Tuning a nanobody against 7,8-dihydroneopterin aldolase

The target is 7,8-dihydroneopterin aldolase from Actinomycetota, an enzyme of folate biosynthesis. The site combines a helical surface with the edge of a strand near the end of the chain.

Target sequence: MTQKIQIKGLRVYGYHGVMEHERDEGQYFIIDASIKVDAKRASSTDDISNTVSYAEIAQLIADNVRHNPVNLLETLAQRIADEVLLAARPWAKSVKITVSKPDAPIDLYFDTVAVTAKAKRQS

Starting nanobody: QVQLVESGGGLVQAGGSLRLSCAASGSISSINQMGWYRQAPGKERELVAAIIGEIFTLYADSVKGRFTISRDNAKNTVYLQMNSLKPEDTAVYYCNFDTLTRESDYLDDDEYWGKGTPVTVSS

A model of the two together, with the target as the first chain:
């Protein structure tokens, strides 16, 4: 059955959002990533030096959030998921990315905004 | 249909430099990875360098500091600048282009390879 690799609580400063202060001042984003491993692909490669490590995946995510601001959280989450799936093609089956804005101001009805996006291979 | 055309290989003395290029023709989605792999006689194909999206780069440990990957998005061309070449770098170098196209709830992934360009580094 498929194993998972998880990166939780990756905190990265970025300038995504529609509001002027979000674009000008920025804020921290929290990224959670879950990558389902394809055991068939992982078992066919003995040389781990030819595979992308989870540390490199974390750096890819951080770089994605640091650059090229977008308006919507779902756009950011989907871009991260797609790029992570590309980077992990040798062993990954699917990627789930959740992006949170923990410092967003809120009223009495909700605390934060979070969006989840998925990328999965056609097979 | 994407076609890849590689150039820049050949024979060079140890310590020398070569610049490989690979141009991709055809319709290409914005979600892509371009890279270089190599295969020495009797060995398996291994990753040399890759660019994922616009900014994230990966290098094999054996080439870090000596090789630089870059891309020209306007020409859909990826380059590999190879400096301080060693006899151990002798191999056939293959251009690789991976792309994702969204099909409903799934990504349709396509993988393209060049025919290879031989590089020989003499001592």
């Amino acid at each position: 059955m498929t194993q998972k690799i998880q990166i939780k609580g990756l905190r990265v400063y970025g300038y995504h959002g529609v509001m002027e202060h979000e674009r000008d001042e920025g804020q921290y984003f929290i990224i959670d990533a879950s990558i389902k491993v394809d055991a068939k692909r992982a078992s066919s490669t003995d040389d781990i030096s030819n595979t992308v490590s989870y540390a490199e995946i974390a750096q890819l995510i951080a770089d994605n959030v640091r650059h090229n601001p977008v308006n919507l959280l779902e756009t950011l989450a989907q871009r991260i998921a797609d790029e992570v799936l590309l980077a992990a093609r040798p062993w990954a089956k699917s990627v789930k990315i959740t992006v949170s804005k923990p410092d967003a101001p809120i009223d009495l009805y909700f605390d934060t905004v979070a969006v989840t996006a998925k990328a999965k291979r056609q097979s | 249909q994407v076609q890849l055309v590689e150039s820049g290989g050949g024979l060079v003395q140890a310590g020398g430099s070569l610049r490989l290029s690979c141009a991709a023709s055809g319709s290409i989605s914005s979600i892509n990875q371009m890279g270089w792999y190599r295969q020495a006689p009797g060995k398996e194909r291994e990753l040399v360098a890759a660019i994922i999206g616009e900014i994230f780069t990966l290098y094999a440990d054996s080439v870090k500091g000596r090789f630089t990957i870059s891309r020209d998005n306007a020409k859909n061309t990826v380059y590999l600048q190879m400096n301080s070449l060693k006899p151990e770098d002798t191999a056939v170098y293959y251009c690789n282009f991976d792309t994702l196209t969204r099909e409903s709830d799934y990504l349709d992934d396509d993988e393209y390879w060049g025919k290879g360009t031989p590089v020989t580094v003499s001592s």

Numbering runs sequentially along each chain and follows no antibody scheme. The nanobody's second binding loop, CDR2, lies against target residues from E56 to H67. Its third, CDR3, reaches the target helix bearing D82 and L86, nearby R89, and the stretch from A119 to Q122. All structures and binding effects here are computed, not measured.

Each mutant is built on and compared with the current lead, the best design so far. Mutations are always in the nanobody.

Problem: Nanobody N32 grazes target L86, Y106 rests on target K120 and Q122, and L107 touches target A119 while hydrogen bonding backbone to backbone with K120 and Q122. Would skipping N32→A/Y106→W/L107→Y mean missing a better binder?

Solution: No, predicted binding declines. The mutant cannot be placed reliably on the target, so its contacts cannot show which mutation is responsible.

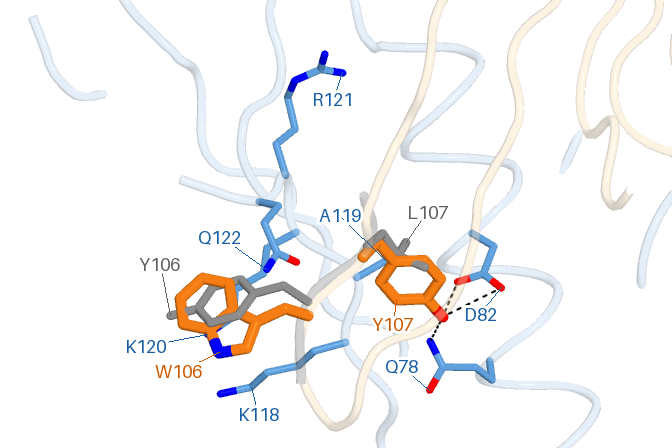
L107→Y and Y106→W near target K118 to Q122, with old side chains gray, new ones orange and target residues blue. Each close-up shows one of several predicted models, with close polar atoms joined by dashes; some don't hold up in repeat predictions, and the text doesn't count them.

Problem: Y106→F removes just the hydroxyl from the ring lying against target K120 and Q122. Is that favourable?

Solution: No, it is predicted to be unfavourable. No dependable binding arrangement emerges, and the old contacts do not explain why so small a change matters.

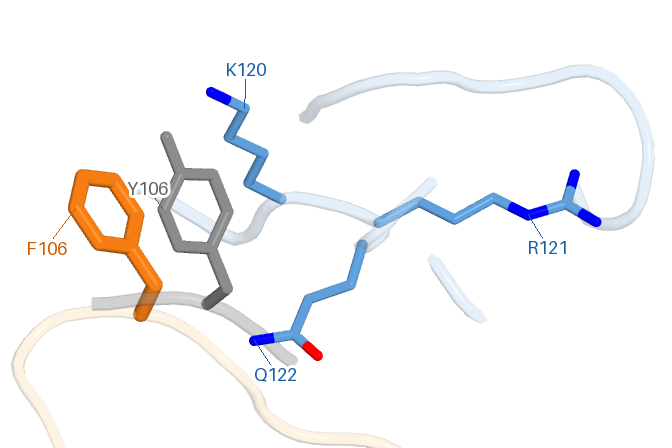
Y106→F beside target K120, R121 and Q122.

Problem: I52→V shortens a CDR2 side chain that sits against target L60 and A87. Is it expected to enhance or reduce affinity?

Solution: It is expected to do neither, so I52 stays. Valine keeps those contacts and also meets target E83, suggesting that a smaller branched group covers this patch adequately.

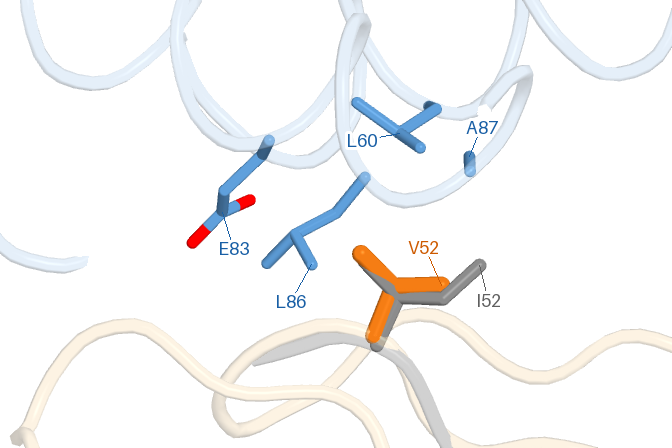
I52→V among target L60, E83, L86 and A87.

Problem: I52→L moves the branch point of the same side chain, next to target L60 and A87. Is it worth keeping?

Solution: No, modelled binding weakens, and the nanobody's placement becomes uncertain. Isoleucine and valine both branch next to the backbone and leucine does not, so shape probably matters here as well as hydrophobicity.

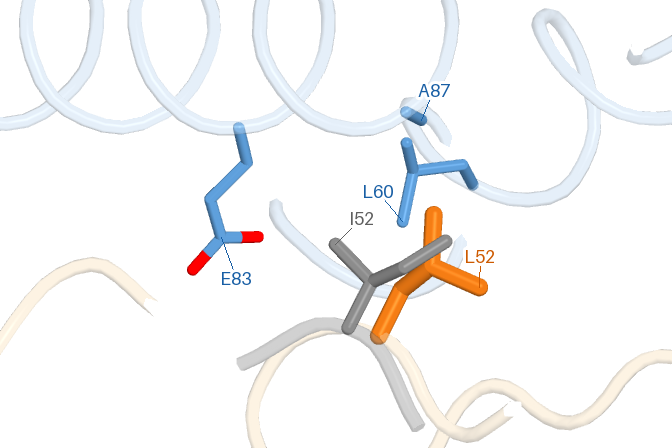
I52→L with target L60, E83 and A87.

Problem: Nanobody D109 lies against target R89 and forms salt bridges with R89 and R121. Is D109→L a favourable change?

Solution: Yes, the prediction is favourable, and this mutant becomes the current lead. Leucine only brushes target L86 and R89, and nanobody L107 loses touch with target A119, so the contacts hardly explain the gain. Perhaps the salt bridges did not repay the cost of stripping water from the aspartate.

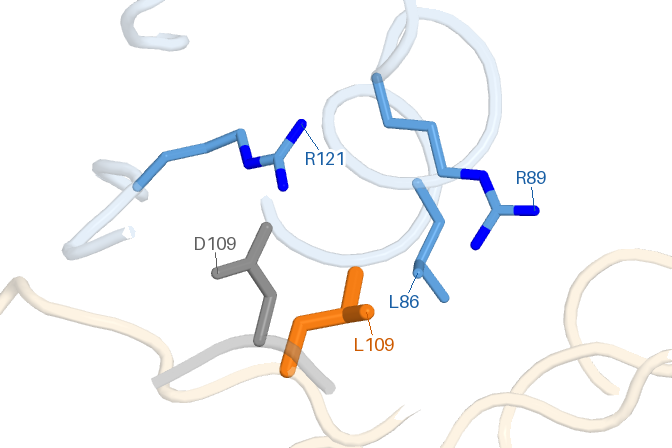
D109→L near target L86, R89 and R121.

Problem: Nanobody L100 touches target L86, and L109 skims L86 and R89. Nanobody L107 now leans on target D82 and L85, its backbone still paired with K120 and Q122. Should L100→I/L107→R/L109→F raise or lower affinity?

Solution: It is expected to lower it. The nanobody sits differently, and I100 has no lasting contact. R107 meets target Q78, forms a salt bridge with D82 and pairs with the backbone of K118 and K120, while F109 takes over the former contacts of L107. The loop seems to have slipped along the strand into a poorer fit, though no single mutation can be blamed.

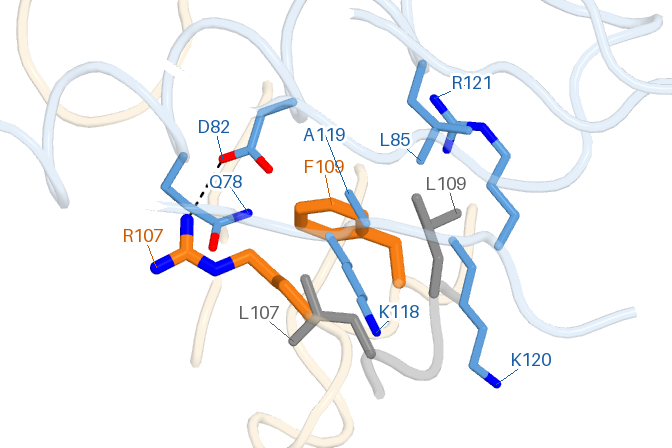
L107→R and L109→F near target Q78, D82, L85 and K120, with the old binder laid onto the new pose.

Problem: Nanobody Q33, in CDR1, hydrogen bonds to target R89. Would dropping Q33→Y forfeit a better binder?

Solution: No, predicted binding is about the same, and Q33 stays. Tyrosine lies against target L86 and R89, and nanobody L107 regains target A119. The added packing may simply offset the lost hydrogen bond.

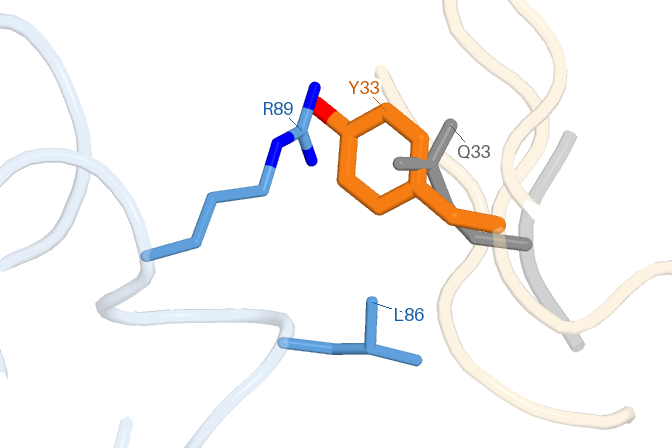
Q33→Y beside target L86 and R89.

Problem: Nanobody D98 forms a salt bridge with target R89. Does D98→I favour binding?

Solution: Yes, it is computed to be favourable and joins the current lead. Isoleucine settles on target L86, while nanobody D105 and L107 pick up target K118 and A119 respectively. Covering a hydrophobic leucine is plausibly worth more here than pairing charges.

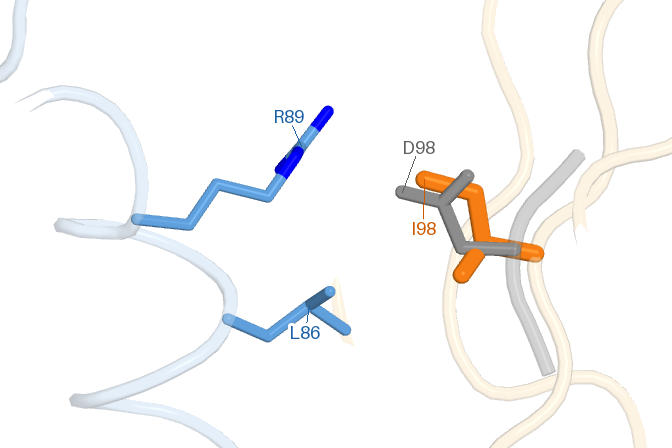
D98→I with target L86 and R89.

Problem: Nanobody I55 touches target H67, and Y106 touches K120 and Q122. Nanobody D105 lies along target K118 and K120, bonding to the K120 backbone. Is I55→Y/D105→Y/Y106→W expected to enhance or reduce affinity?

Solution: It is expected to reduce it. The old contacts survive, W106 adds target R121, and nanobody I52 gains target L60, so the contacts leave the decline unexplained. Touching more of the target is no guarantee of improvement.

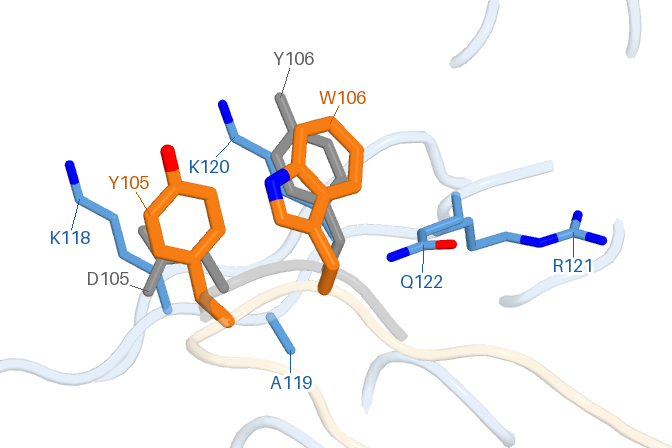
D105→Y and Y106→W along target K118 to Q122.

Problem: Nanobody I98 covers target L86, Y106 meets K120 and Q122, and L109 lightly contacts L86, R89 and R121. Would discarding I98→Y/Y106→R/L109→K be a loss?

Solution: No, predicted binding falls sharply. Y98 meets target L86 and R89, but R106 scarcely reaches Q122, and K109, resting on L86, puts its positive charge near R89. Nanobody N32 and I52 gain contacts, yet D105 lets go of the strand. Charge repulsion and lost backbone pairing are plausible causes.

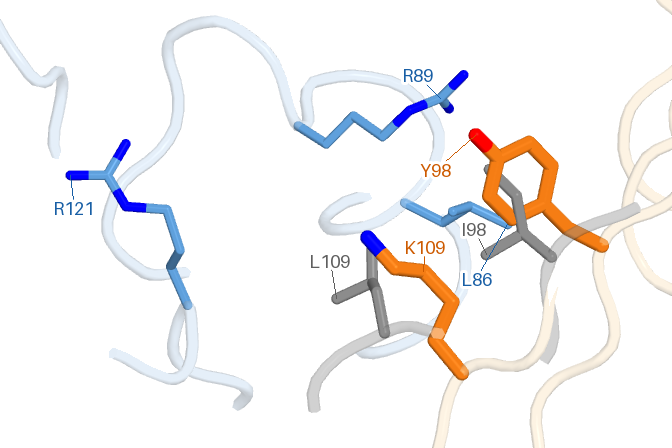
I98→Y and L109→K near target L86, R89 and R121.

Problem: Nanobody D105, Y106 and L107 run along target K118 to Q122, with L107 also touching D82 and L85. Is D105→E/Y106→E/L107→V favourable?

Solution: It is predicted to be neutral and is not carried forward. Each position sheds some packing, but the backbone hydrogen bonds persist. Nanobody Y37 and I98 gain target R89, and L100 gains target D82. Backbone pairing may be what lets this stretch accept different side chains.

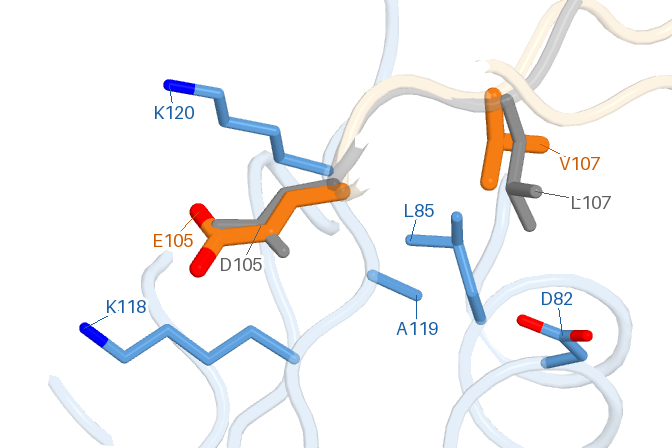
L107→V and D105→E with target D82, L85 and K118 to K120.

Problem: Nanobody N32 grazes target L86, I98 presses on it, and D105 holds the target strand at K118 and K120. Should N32→Y/I98→P/D105→N strengthen or weaken binding?

Solution: It is expected to weaken it greatly. Y32 still only grazes target L86, and P98 meets L86 and R89. N105 loses the backbone bond and hardly reaches target K120, although nanobody I52, G53 and N96 gain contacts. Proline may distort the base of CDR3, but its effect is not isolated.

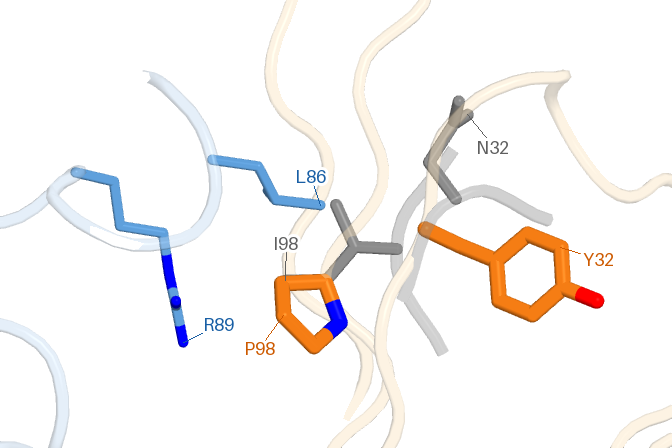
I98→P and N32→Y beside target L86 and R89.

Problem: Nanobody Y106 rests on target K120 and Q122, and L107 on D82, L85 and A119, while nanobody D110 has no consistent partner. Would omitting Y106→E/L107→V/D110→Y mean missing an improvement?

Solution: No, modelled binding is about the same, and the current lead stands. E106 keeps the tyrosine's partners, V107 loses target D82 but retains its backbone bonds, and Y110 finds no partner either. Nanobody I98, L100 and L109 add some packing. Preserved strand pairing again seems to allow the substitutions.

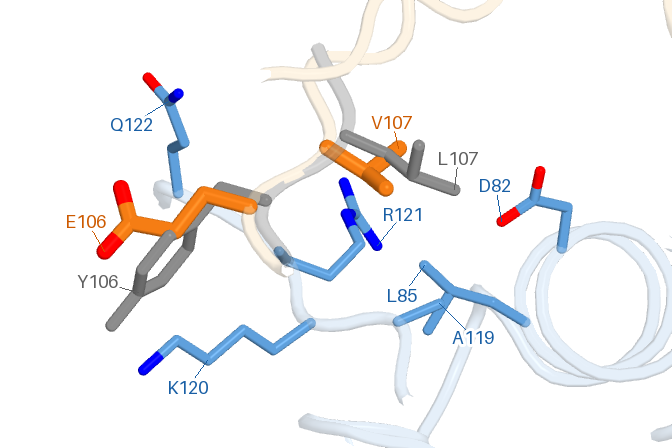
L107→V and Y106→E near target D82, L85 and A119 to Q122.

Problem: Nanobody Q33 touches target L86 and hydrogen bonds to R89. Nanobody Y106 lies by target K120 and Q122, and L107 by D82, L85 and A119. Is Q33→N/Y106→R/L107→E a favourable change?

Solution: No, it is predicted to be strongly unfavourable. N33 keeps target L86 but loses the hydrogen bond. R106 and E107 add bonds to the target backbone, yet each sits near a like charge, K120 and D82 respectively, and nanobody D105 loses its hold on the strand. Repulsion probably outweighs the new bonds.

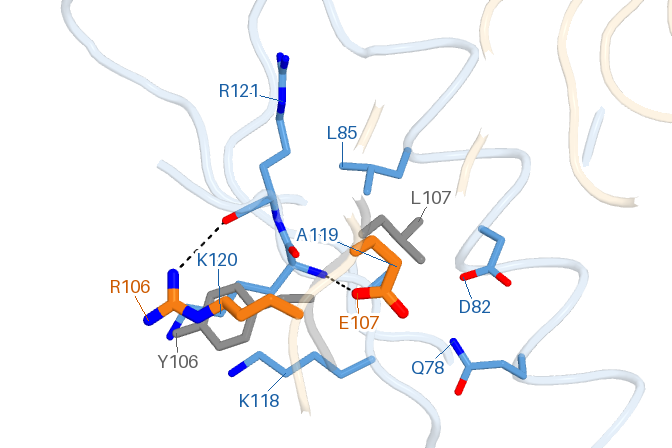
L107→E and Y106→R with target D82, L85, K120 and R121.

Problem: Nanobody E54 hydrogen bonds to target N68, L58 touches target E56, and L107 contacts D82, L85 and A119 while pairing with the strand. Is E54→Q/L58→K/L107→V expected to enhance or reduce affinity?

Solution: It is expected to enhance it, and all three mutations enter the current lead. K58 forms a salt bridge with target E56, Q54 skims N68 and E83, and V107 keeps the backbone bonds with less packing. Nanobody I52, I55 and L100 gain contacts, while Q33 loses its bond to target R89. A more positive CDR2 plausibly suits this acidic surface, though no mutation is tested alone.

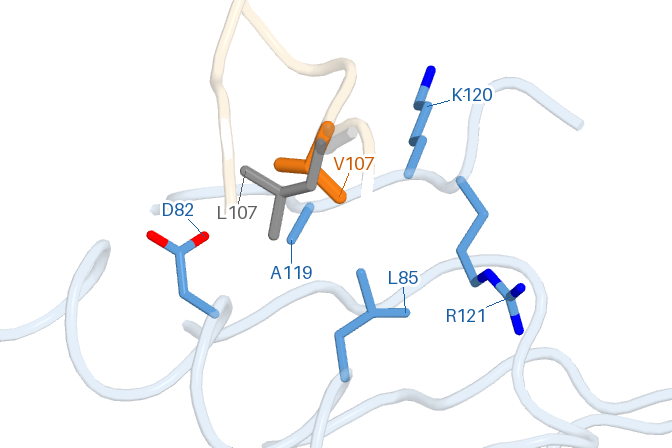
L107→V among target D82, L85, A119, K120 and R121.

Problem: Y106→V replaces the ring against target K120 and Q122 with a small branched group. Would leaving it out cost us a better binder?

Solution: No, computed binding is about level, so Y106 stays. Valine keeps only target Q122, while nanobody V107 gains target A119. The ring appears dispensable in this background.

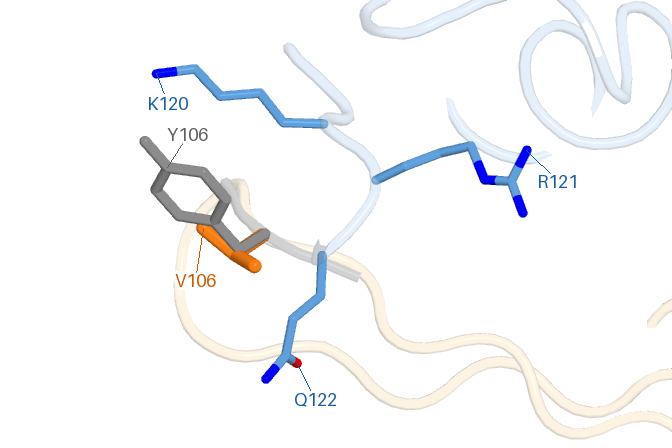
Y106→V beside target K120, R121 and Q122.

Problem: Nanobody L100 now rests against target D82. Is L100→I favourable?

Solution: The prediction is neutral, and L100 stays. Isoleucine reaches target L86 as well as D82, but nanobody I55 loses target N68. These small shifts may cancel.

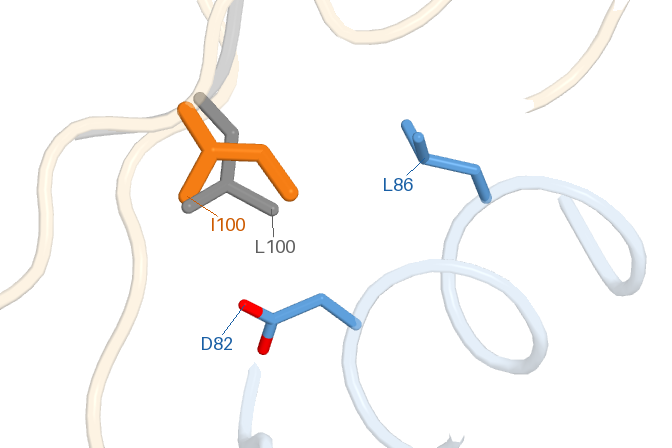
L100→I with target D82 and L86.

Problem: Nanobody F56 spreads across target E56, Q59 and L60. Should F56→I raise or lower affinity?

Solution: It is expected to lower it. Isoleucine touches target L60 and D63 instead. Nanobody I52 and I55 lose target L60 and N68 respectively, and K58 loses its salt bridge. The broad ring probably helps seat all of CDR2.

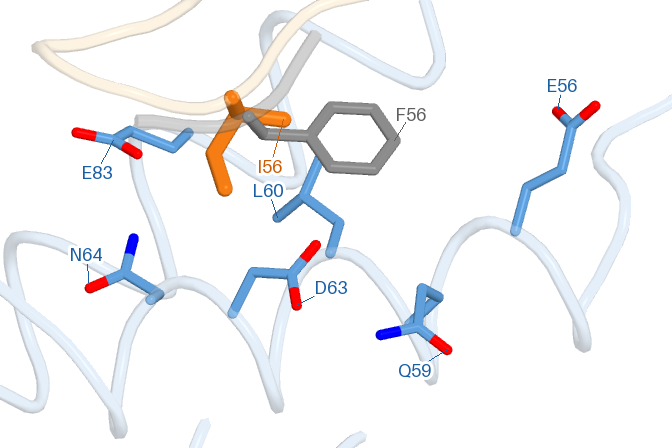
F56→I among target E56, Q59, L60 and D63.

The best design overall carries E54→Q/L58→K/D98→I/L107→V/D109→L. It is predicted to bind far better than the starting nanobody, with a confidently modelled interface.

Final nanobody: QVQLVESGGGLVQAGGSLRLSCAASGSISSINQMGWYRQAPGKERELVAAIIGQIFTKYADSVKGRFTISRDNAKNTVYLQMNSLKPEDTAVYYCNFITLTRESDYVDLDEYWGKGTPVTVSS

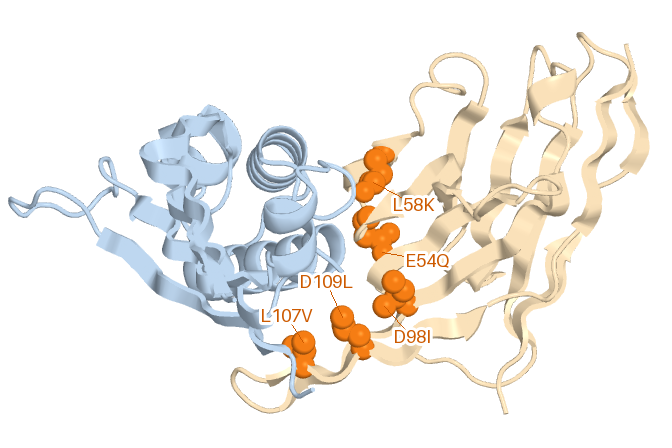
The final complex, with the target pale blue, the nanobody pale orange and side chains that differ from the start as orange spheres.

In CDR2, the predictions favour isoleucine or valine at 52 and an aromatic ring at 56, both over target L60, with I55 beside target H67. Lysine at 58, facing target E56, and neutral glutamine at 54 belong to a favoured combination.

In CDR3, they favour aliphatic side chains over aspartate at 98 and 109, near target L86, even at the price of salt bridges. Charge pairs are still present, nanobody R102 with target D82 and nanobody E111 with target R89, though neither is tested by mutation. Nanobody positions 105 and 107 hold the target strand through their backbones, and leucine or valine suits 107.

The predictions argue against leucine at 52, isoleucine at 56, and combinations that put positive charge at 106 or 109 or negative charge at 107. The steepest predicted losses all share a broken backbone bond between nanobody position 105 and target K120, so that pairing appears worth protecting.